# Side-chain swaps in a minibinder against phosphoribosylglycinamide formyltransferase

The surface covered by the binder was a patch of β-strands, neighbouring loops and a short stretch of helix, rich in threonines and aromatic side chains. It belonged to an Archangium phosphoribosylglycinamide formyltransferase, possibly a single domain of that protein. Every structure and binding outcome described here was computed, not measured.

Target sequence: MSDAHLERLRPLCLAFPEARETTTFGNPTFQAGTKTFAVLDSYKGTRCLAFKVTPEEQDLLCQQERFFVAPYTGKNGWTCLRLDGKKVDWKEVRQLLERSYRLVALKRMLAALDGAPPAPTRKRATR

Starting binder sequence: SEEELEAADDAKLGGTEAFQAQMLRGALRTVLEKALRRATGSEAIVEANRPIINRIARLTPREVMRRATKEERSELLKQLKALDEELSQ

The two are predicted to dock like this:
């Protein structure tokens, strides 16, 4: 059986500069170069996305039941989003992934992310 | 601080190994705290011993990352998770 969450998560993670996929303790893991920014995990049967934020952001997010402090690594900024609901907001997921990526990425990776040209805006001289 | 020492230890590792060390450290700390709490029924005793718990939780995974195979690390985490579950009852 394919993992529908991984199928949705993988392209979002791999779109970041120098992103790569590996496995950590059997879980799909995504790294900015060598630094982990996302893990697709399960906790007590609940599929979840682990991502990194600041302690202040963790406190704010975890006021909502769909988020919880990552077991074992919470003090390192790791926070989990439950994916076991009927409708995952993948736009929110992308925003959380970018947040996590920015905390761990090297300066050149951030420059690539920020300096990538915007989608070309075609000049419409006849308009 | 103990957090600064943890960060310094992690900085010496590759990114995958640094994350593994964070996982093992957190799991070991959790098990030690729960075991002590269960044995004593006292949050005060857990708090009084948190510095030694944190030191053990830092130093032990550091040596594990230096000496253990990937398979041994995975087995250790599996055993720590199982003990965490047992102590949570």
């Amino acid at each position: 059986m394919s993992d529908a969450h991984l199928e949705r998560l993988r392209p979002l993670c791999l779109a970041f500069p120098e992103a790569r996929e590996t496995t950590t303790f059997g879980n799909p893991t995504f790294q900015a170069g060598t630094k982990t920014f996302a893990v697709l995990d399960s906790y007590k049967g609940t599929r979840c996305l682990a991502f990194k934020v600041t302690p202040e952001e963790q406190d704010l997010l975890c006021q909502q039941e769909r988020f919880f402090v990552a077991p074992y690594t919470g003090k390192n900024g790791w926070t989990c989003l439950r994916l076991d609901g009927k409708k995952v907001d993948w736009k929110e997921v992308r925003q959380l992934l970018e947040r996590s990526y920015r905390l761990v990425a090297l300066k050149r990776m951030l420059a690539a992310l920020d300096g990538a040209p915007p989608a070309p805006t075609r000049k419409r001289a006849t308009r | 601080s103990e957090e600064e020492l943890e960060a310094a230890d992690d900085a010496k590792l590759g990114g995958t190994e640094a994350f593994q060390a964070q996982m093992l450290r957190g799991a070991l700390r959790t098990v030690l705290e729960k075991a002590l709490r269960r044995a004593t029924g006292s949050e005060a005793i857990v708090e009084a011993n948190r510095p030694i718990i944190n030191r053990i939780a830092r130093l032990t995974p550091r040596e594990v990352m230096r000496r253990a195979t990937k398979e041994e690390r995975s087995e250790l985490l599996k055993q720590l998770k199982a003990l965490d579950e047992e102590l949570s009852q």

The 89-residue binder laid its second helix across this patch, with F19 against target T24, T36, V39 and W78, and M23 against target F25 and T73. Its fourth helix also met target F25 and Y72. Each trial was compared with the parent, the best design up to that point.

## 1. T30→I

T30→I amounted to a neutral swap for predicted binding. Both side chains packed against target Y72 from helix 2, suggesting that the threonine hydroxyl was dispensable. The parent was retained.

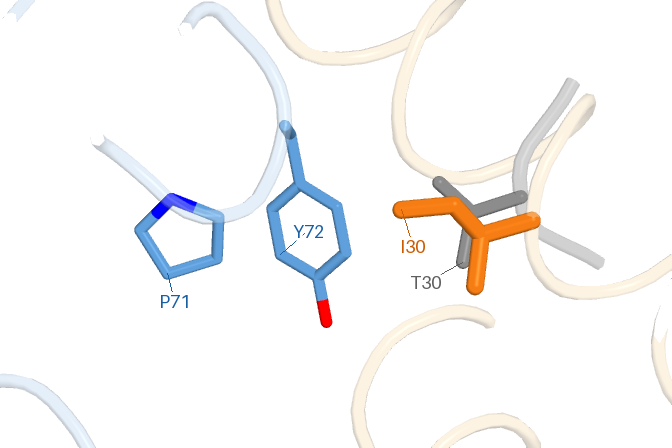
T30→I beside target P71 and Y72, with the old side chain gray, the new one orange and target residues blue. These views use one predicted model apiece and draw its polar contacts as dashes; a bond that most other predictions lack is treated as absent in the text.

## 2. G26→F

For G26→F, the computed call was far worse. The helix 2 glycine had only grazed target Y72, and with phenylalanine no reliable binding arrangement emerged. The ring probably needed more room than this close approach allowed, and the swap was discarded.

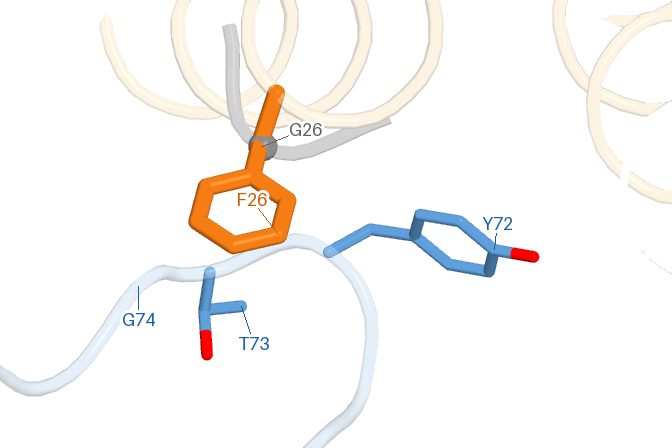
G26→F with target Y72, T73 and G74.

## 3. F19→Y

Following F19→Y, the binder was predicted to bind more strongly, and this design became the parent. Tyrosine still packed against target T24, V39 and W78, though no longer T36, while binder M23 gained contact with target Y72. A hydroxyl-bearing ring may have suited this partly polar site, but no new hydrogen bond accounted for the gain.

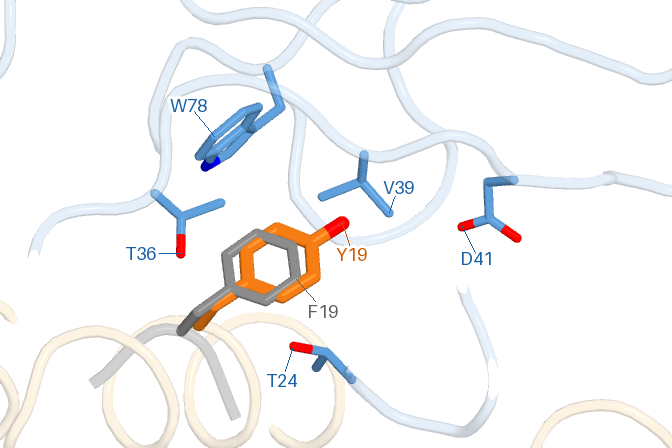
F19→Y among target T24, T36, V39, D41 and W78.

## 4. Q20→E and T30→V

The modelled effect of Q20→E with T30→V was favorable, and both were carried forward. Glutamate in helix 2 kept glutamine's packing on target F25 and added T24, while valine stayed against target Y72. Binder Y19 regained target T36, binder L24 met target F25, and binder K70 hydrogen-bonded to the backbone of target T23. The fit appeared closer overall, but neither swap could be credited alone.

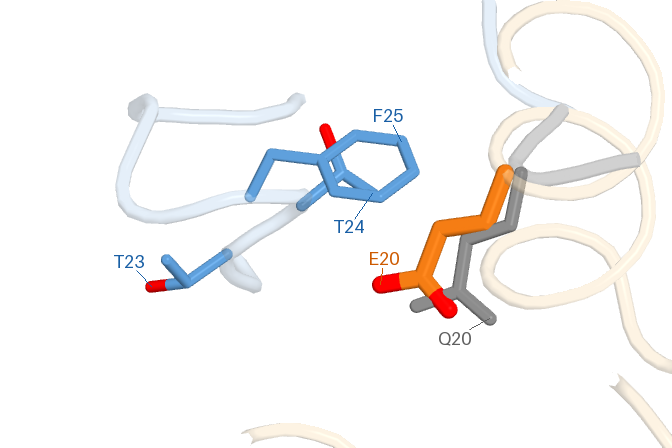
Q20→E beside target T23, T24 and F25.

## 5. A7→E and M23→I

According to the prediction, the variant with A7→E and M23→I bound worse than the parent, and it was dropped. Position 7, in helix 1, had no stable contact either way. Methionine had spanned target F25, Y72 and T73, whereas isoleucine reached only F25, and binder K70 lost its hydrogen bond. The shorter, branched side chain was the likelier cause, though it was not tested alone.

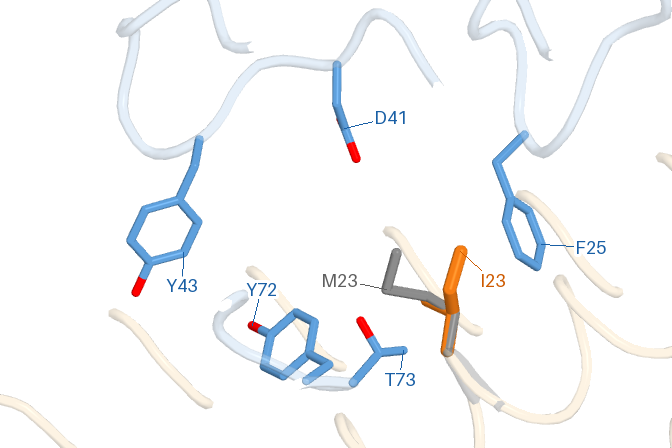
M23→I with target F25, D41, Y43, Y72 and T73.

## 6. P61→F

After P61→F, the expected affinity was about the same. Neither residue at this helix 3 position engaged the target, so the ring offered no evident benefit, and the parent stood.

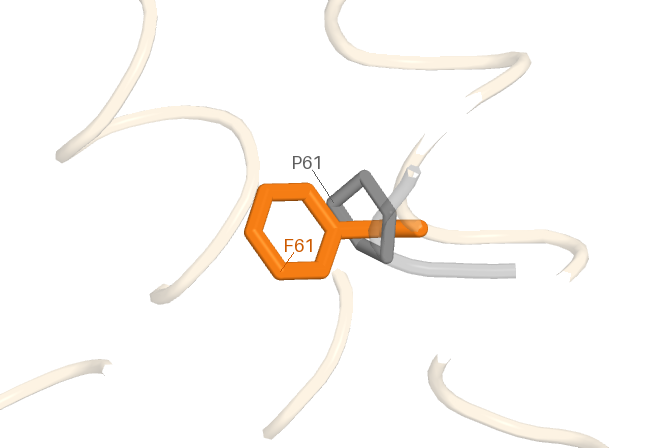
P61→F, with no target residue near enough to draw.

## 7. E63→D and T69→N

Together, E63→D and T69→N counted as neutral for predicted binding and were not kept. These conservative swaps, in helix 3 and a loop respectively, lacked lasting target contacts before and after.

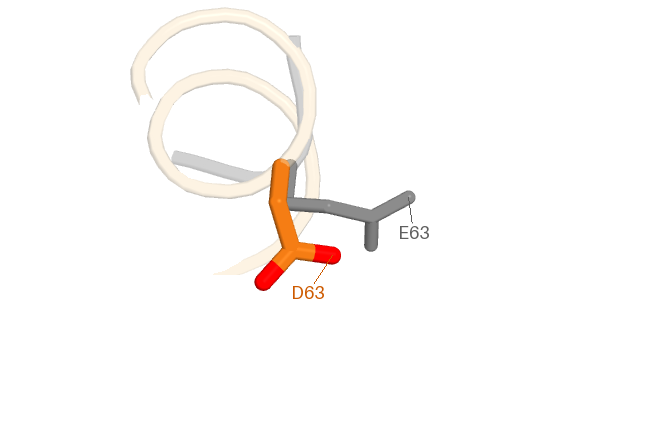
E63→D, with no target residue within drawing range.

## 8. T16→G and Q22→L

The computed verdict on T16→G with Q22→L was worse, and the parent remained. In helix 2, T16 had packed against target T24 and hydrogen-bonded to target Q31; glycine merely brushed that area. Leucine kept glutamine's packing on target N76 and added T73, but could not replace its hydrogen bond to target W78. Binder K70 also lost its bond. This pairing alone could not show which loss mattered.

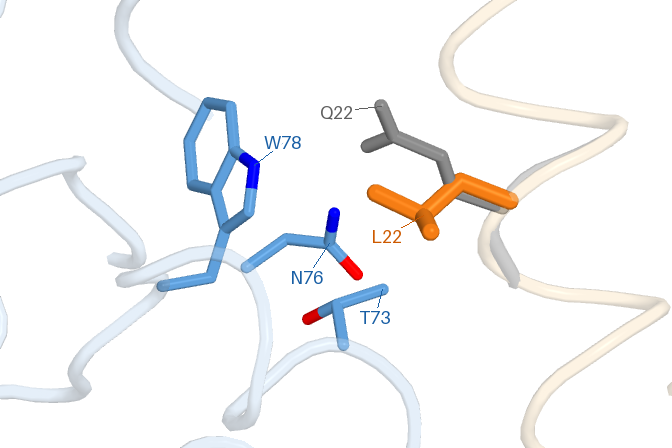
Q22→L beside target T73, N76 and W78.

## 9. L24→Y and A27→R

With L24→Y and A27→R, the binder was predicted to bind far more weakly, and both were discarded. Tyrosine lost leucine's contact with target F25, while arginine, like alanine, lay against target Y72. Binder S74 gained target F25, but binder Y19, E20 and M23 lost target T36, T24 and F25, respectively. One or both larger side chains probably displaced helix 2.

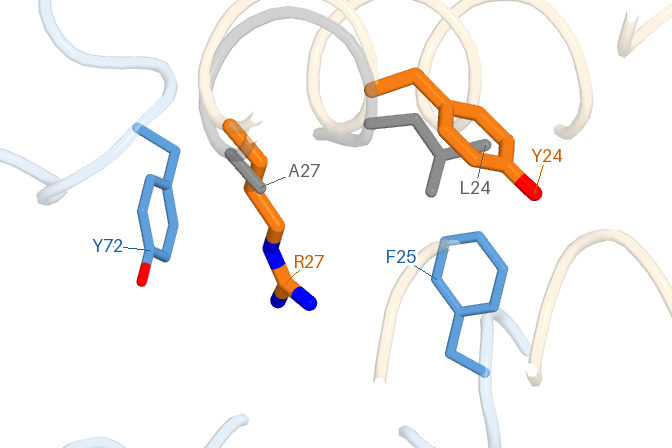
L24→Y and A27→R with target F25 and Y72.

## 10. T16→G

The modelled effect of T16→G alone was neutral, leaving the parent in place. Glycine gave up threonine's contacts with target T24 and Q31, and binder Y19 also lost T24. A new main-chain hydrogen bond between G16 and target T34 perhaps compensated. This pointed to Q22→L as the likelier liability in trial 8.

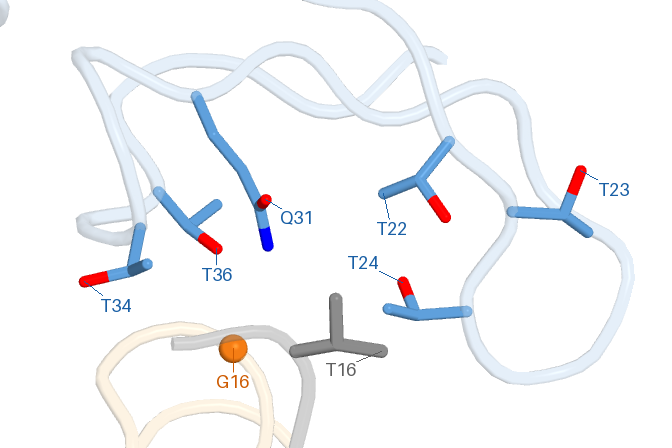
T16→G with target T22, T23, T24, Q31, T34 and T36.

## 11. M23→Y

By prediction, the M23→Y variant bound about as well as the parent, which was retained. Tyrosine preserved packing on target F25, Y72 and T73, added Y43, and hydrogen-bonded to target D41 and Y43. Binder E20 gained a bond to the target F25 backbone, while binder G15 lost its main-chain bond to target T34. The site evidently had room for a ring, but the gains may have been offset by that loss or the cost of burying polar groups.

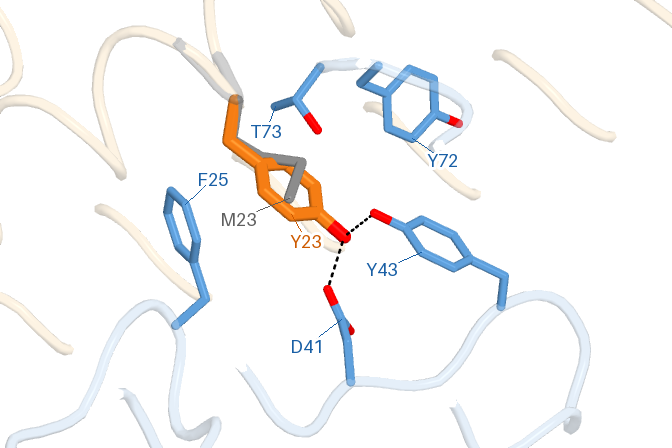
M23→Y among target F25, D41, Y43, Y72 and T73.

## 12. L77→E

After L77→E, the computed affinity was lower, and the swap was rejected. This helix 4 position still touched target F25; binder E20 gained a bond to that residue's backbone, and binder K81 reached target Y43. A charged side chain was presumably a poorer partner than leucine for the nonpolar F25 ring.

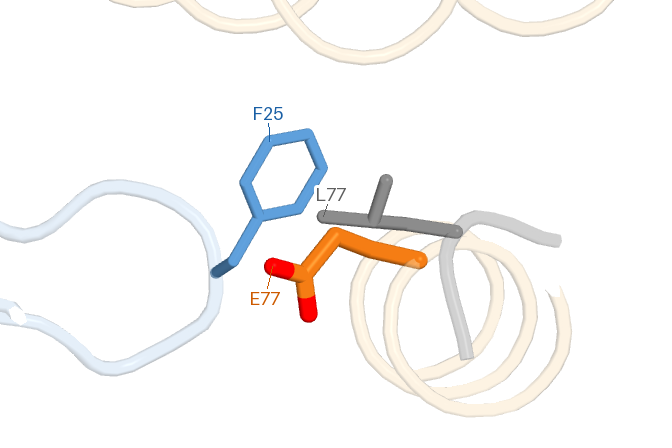
L77→E against target F25.

## 13. G26→Y

G26→Y represented a large downgrade in predicted binding and was discarded. Unlike glycine, tyrosine packed against target Y72, T73 and N76 and hydrogen-bonded to N76. However, binder Q22 lost both target N76 and W78. Binder G15 exchanged its bond to target T34 for one to Q31, and binder T16 bonded to target T22. As with phenylalanine, bulk here seemed to prevent helix 2 from seating closely.

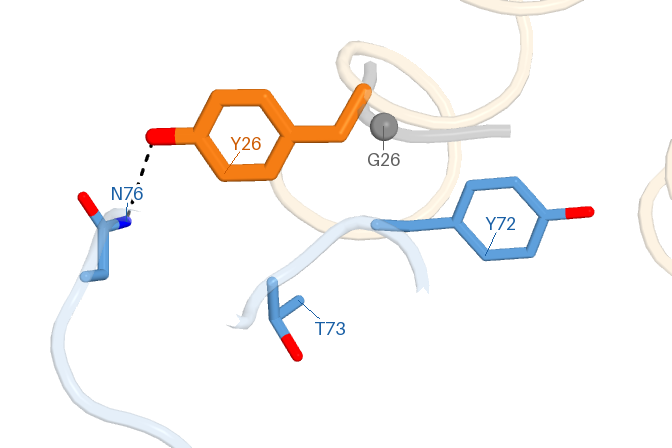
G26→Y with target Y72, T73 and N76.

## 14. M23→H

For M23→H, the computed call was worse, so methionine stayed. Histidine touched the same target residues, F25, Y72 and T73, leaving the decline unexplained by contacts. Possibly it brought polarity into an aromatic site without the compensating hydrogen bonds that tyrosine had made.

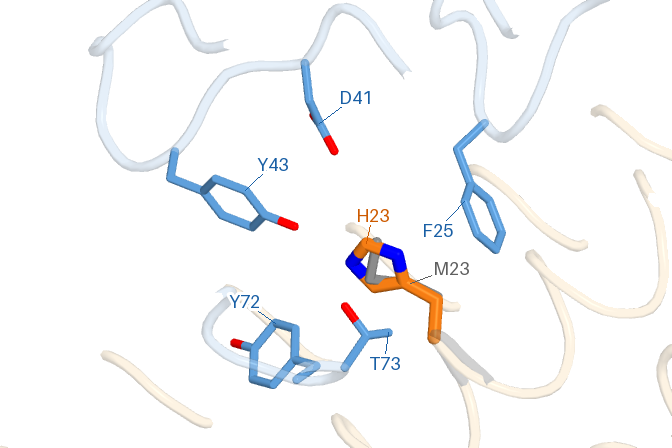
M23→H among target F25, D41, Y43, Y72 and T73.

## 15. L5→A and E72→Q

Following L5→A and E72→Q, the binder was expected to bind about as strongly as before, and neither was adopted. These positions, in helices 1 and 4, stayed clear of persistent target contact. Binder K70 lost its bond to target T23, suggesting that this bond contributed little.

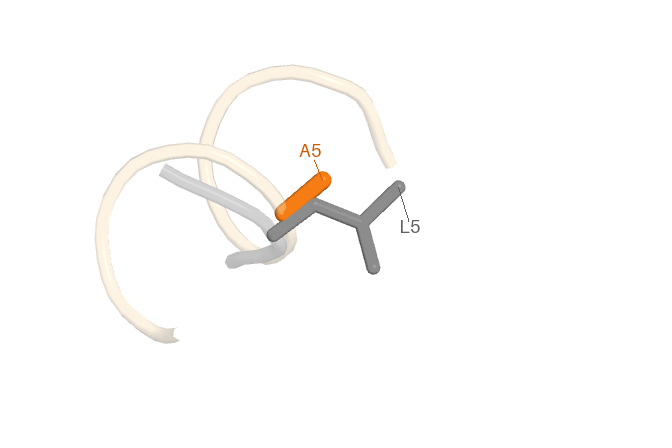
L5→A, with no target residue close enough to show.

## 16. L24→F and L77→R

The modelled effect of L24→F with L77→R was detrimental, and the parent was kept. Both new side chains still contacted target F25. Arginine added a salt bridge to target D41 and a hydrogen bond to target Y43, while binder Y19 lost target T36. A penalty for charge beside F25 would agree with trial 12, but the added bulk at position 24 could also have been responsible.

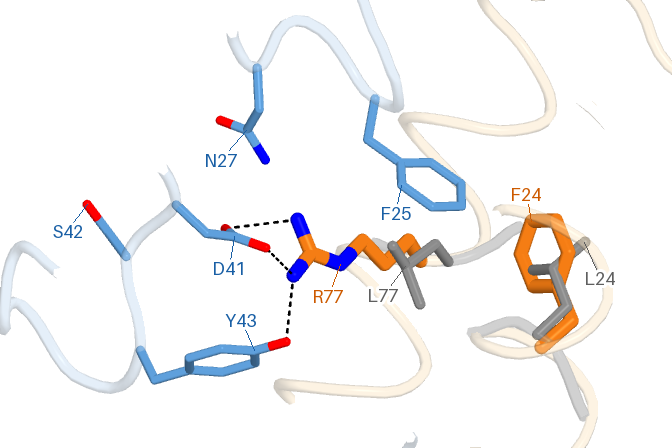
L24→F and L77→R with target F25, N27, D41, S42 and Y43.

## 17. E85→Y

According to the prediction, the E85→Y variant bound much like the parent and did not replace it. The helix 4 glutamate had only skimmed target K44, and tyrosine found no stable partner, so little appeared to be at stake.

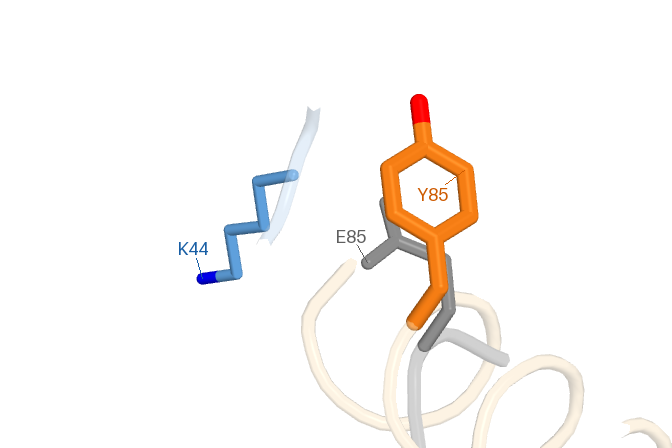
E85→Y near target K44.

## 18. E20→S

After E20→S, the expected affinity was about the same, and the parent stood. Serine kept contact with target F25 but not T24. Binder Y19 also lost T24 and binder K70 lost its bond, while binder T16 gained a main-chain bond to target T34. Glutamate's charge and length therefore seemed inessential.

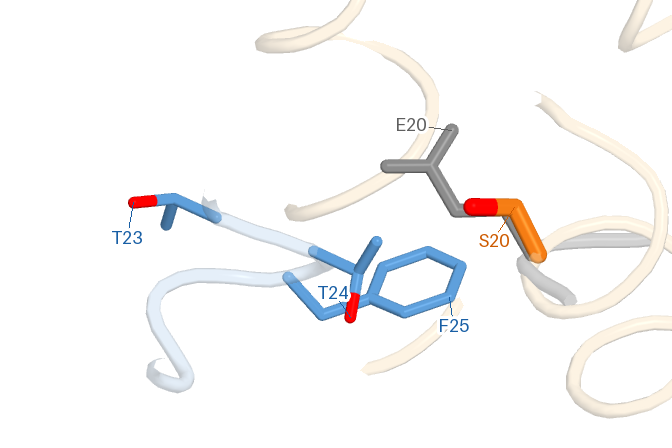
E20→S beside target T23, T24 and F25.

## The final design and the target's preferences

The best design was that of trial 4, carrying F19→Y, Q20→E and T30→V. It was predicted to bind better than the starting binder, with a confidently modelled interface.

Final binder sequence: SEEELEAADDAKLGGTEAYEAQMLRGALRVVLEKALRRATGSEAIVEANRPIINRIARLTPREVMRRATKEERSELLKQLKALDEELSQ

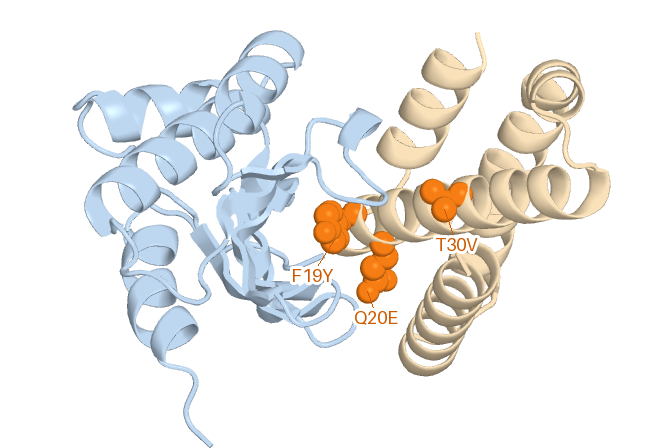
The final complex, with the target pale blue, the binder pale orange and side chains that differ from the start as orange spheres.

The predictions favored a closely seated helix 2, supported by helix 4. At binder position 19 they preferred tyrosine to phenylalanine against target T24, T36, V39 and W78. At position 23 they favored methionine, or equally tyrosine, spanning target F25, Y72 and T73, over histidine and probably isoleucine. Glutamine at 22, hydrogen-bonded to target W78, appeared worth keeping, as did the leucines at 24 and 77 against target F25. Target Y72 was covered by binder A27, V30, K81 and D84, although the last two were never varied. Positions 16, 20 and 30 were more permissive, and swaps confined to positions off the interface made little difference.

The predictions argued most clearly against aromatic bulk in place of glycine 26, and against enlarging positions 24 and 27 together. They also disfavored charge at 77. Extra hydrogen bonds or a salt bridge did not by themselves improve predicted binding; the target seemed to reward side chains that fitted around its F25, Y72 and W78 without disturbing their neighbours.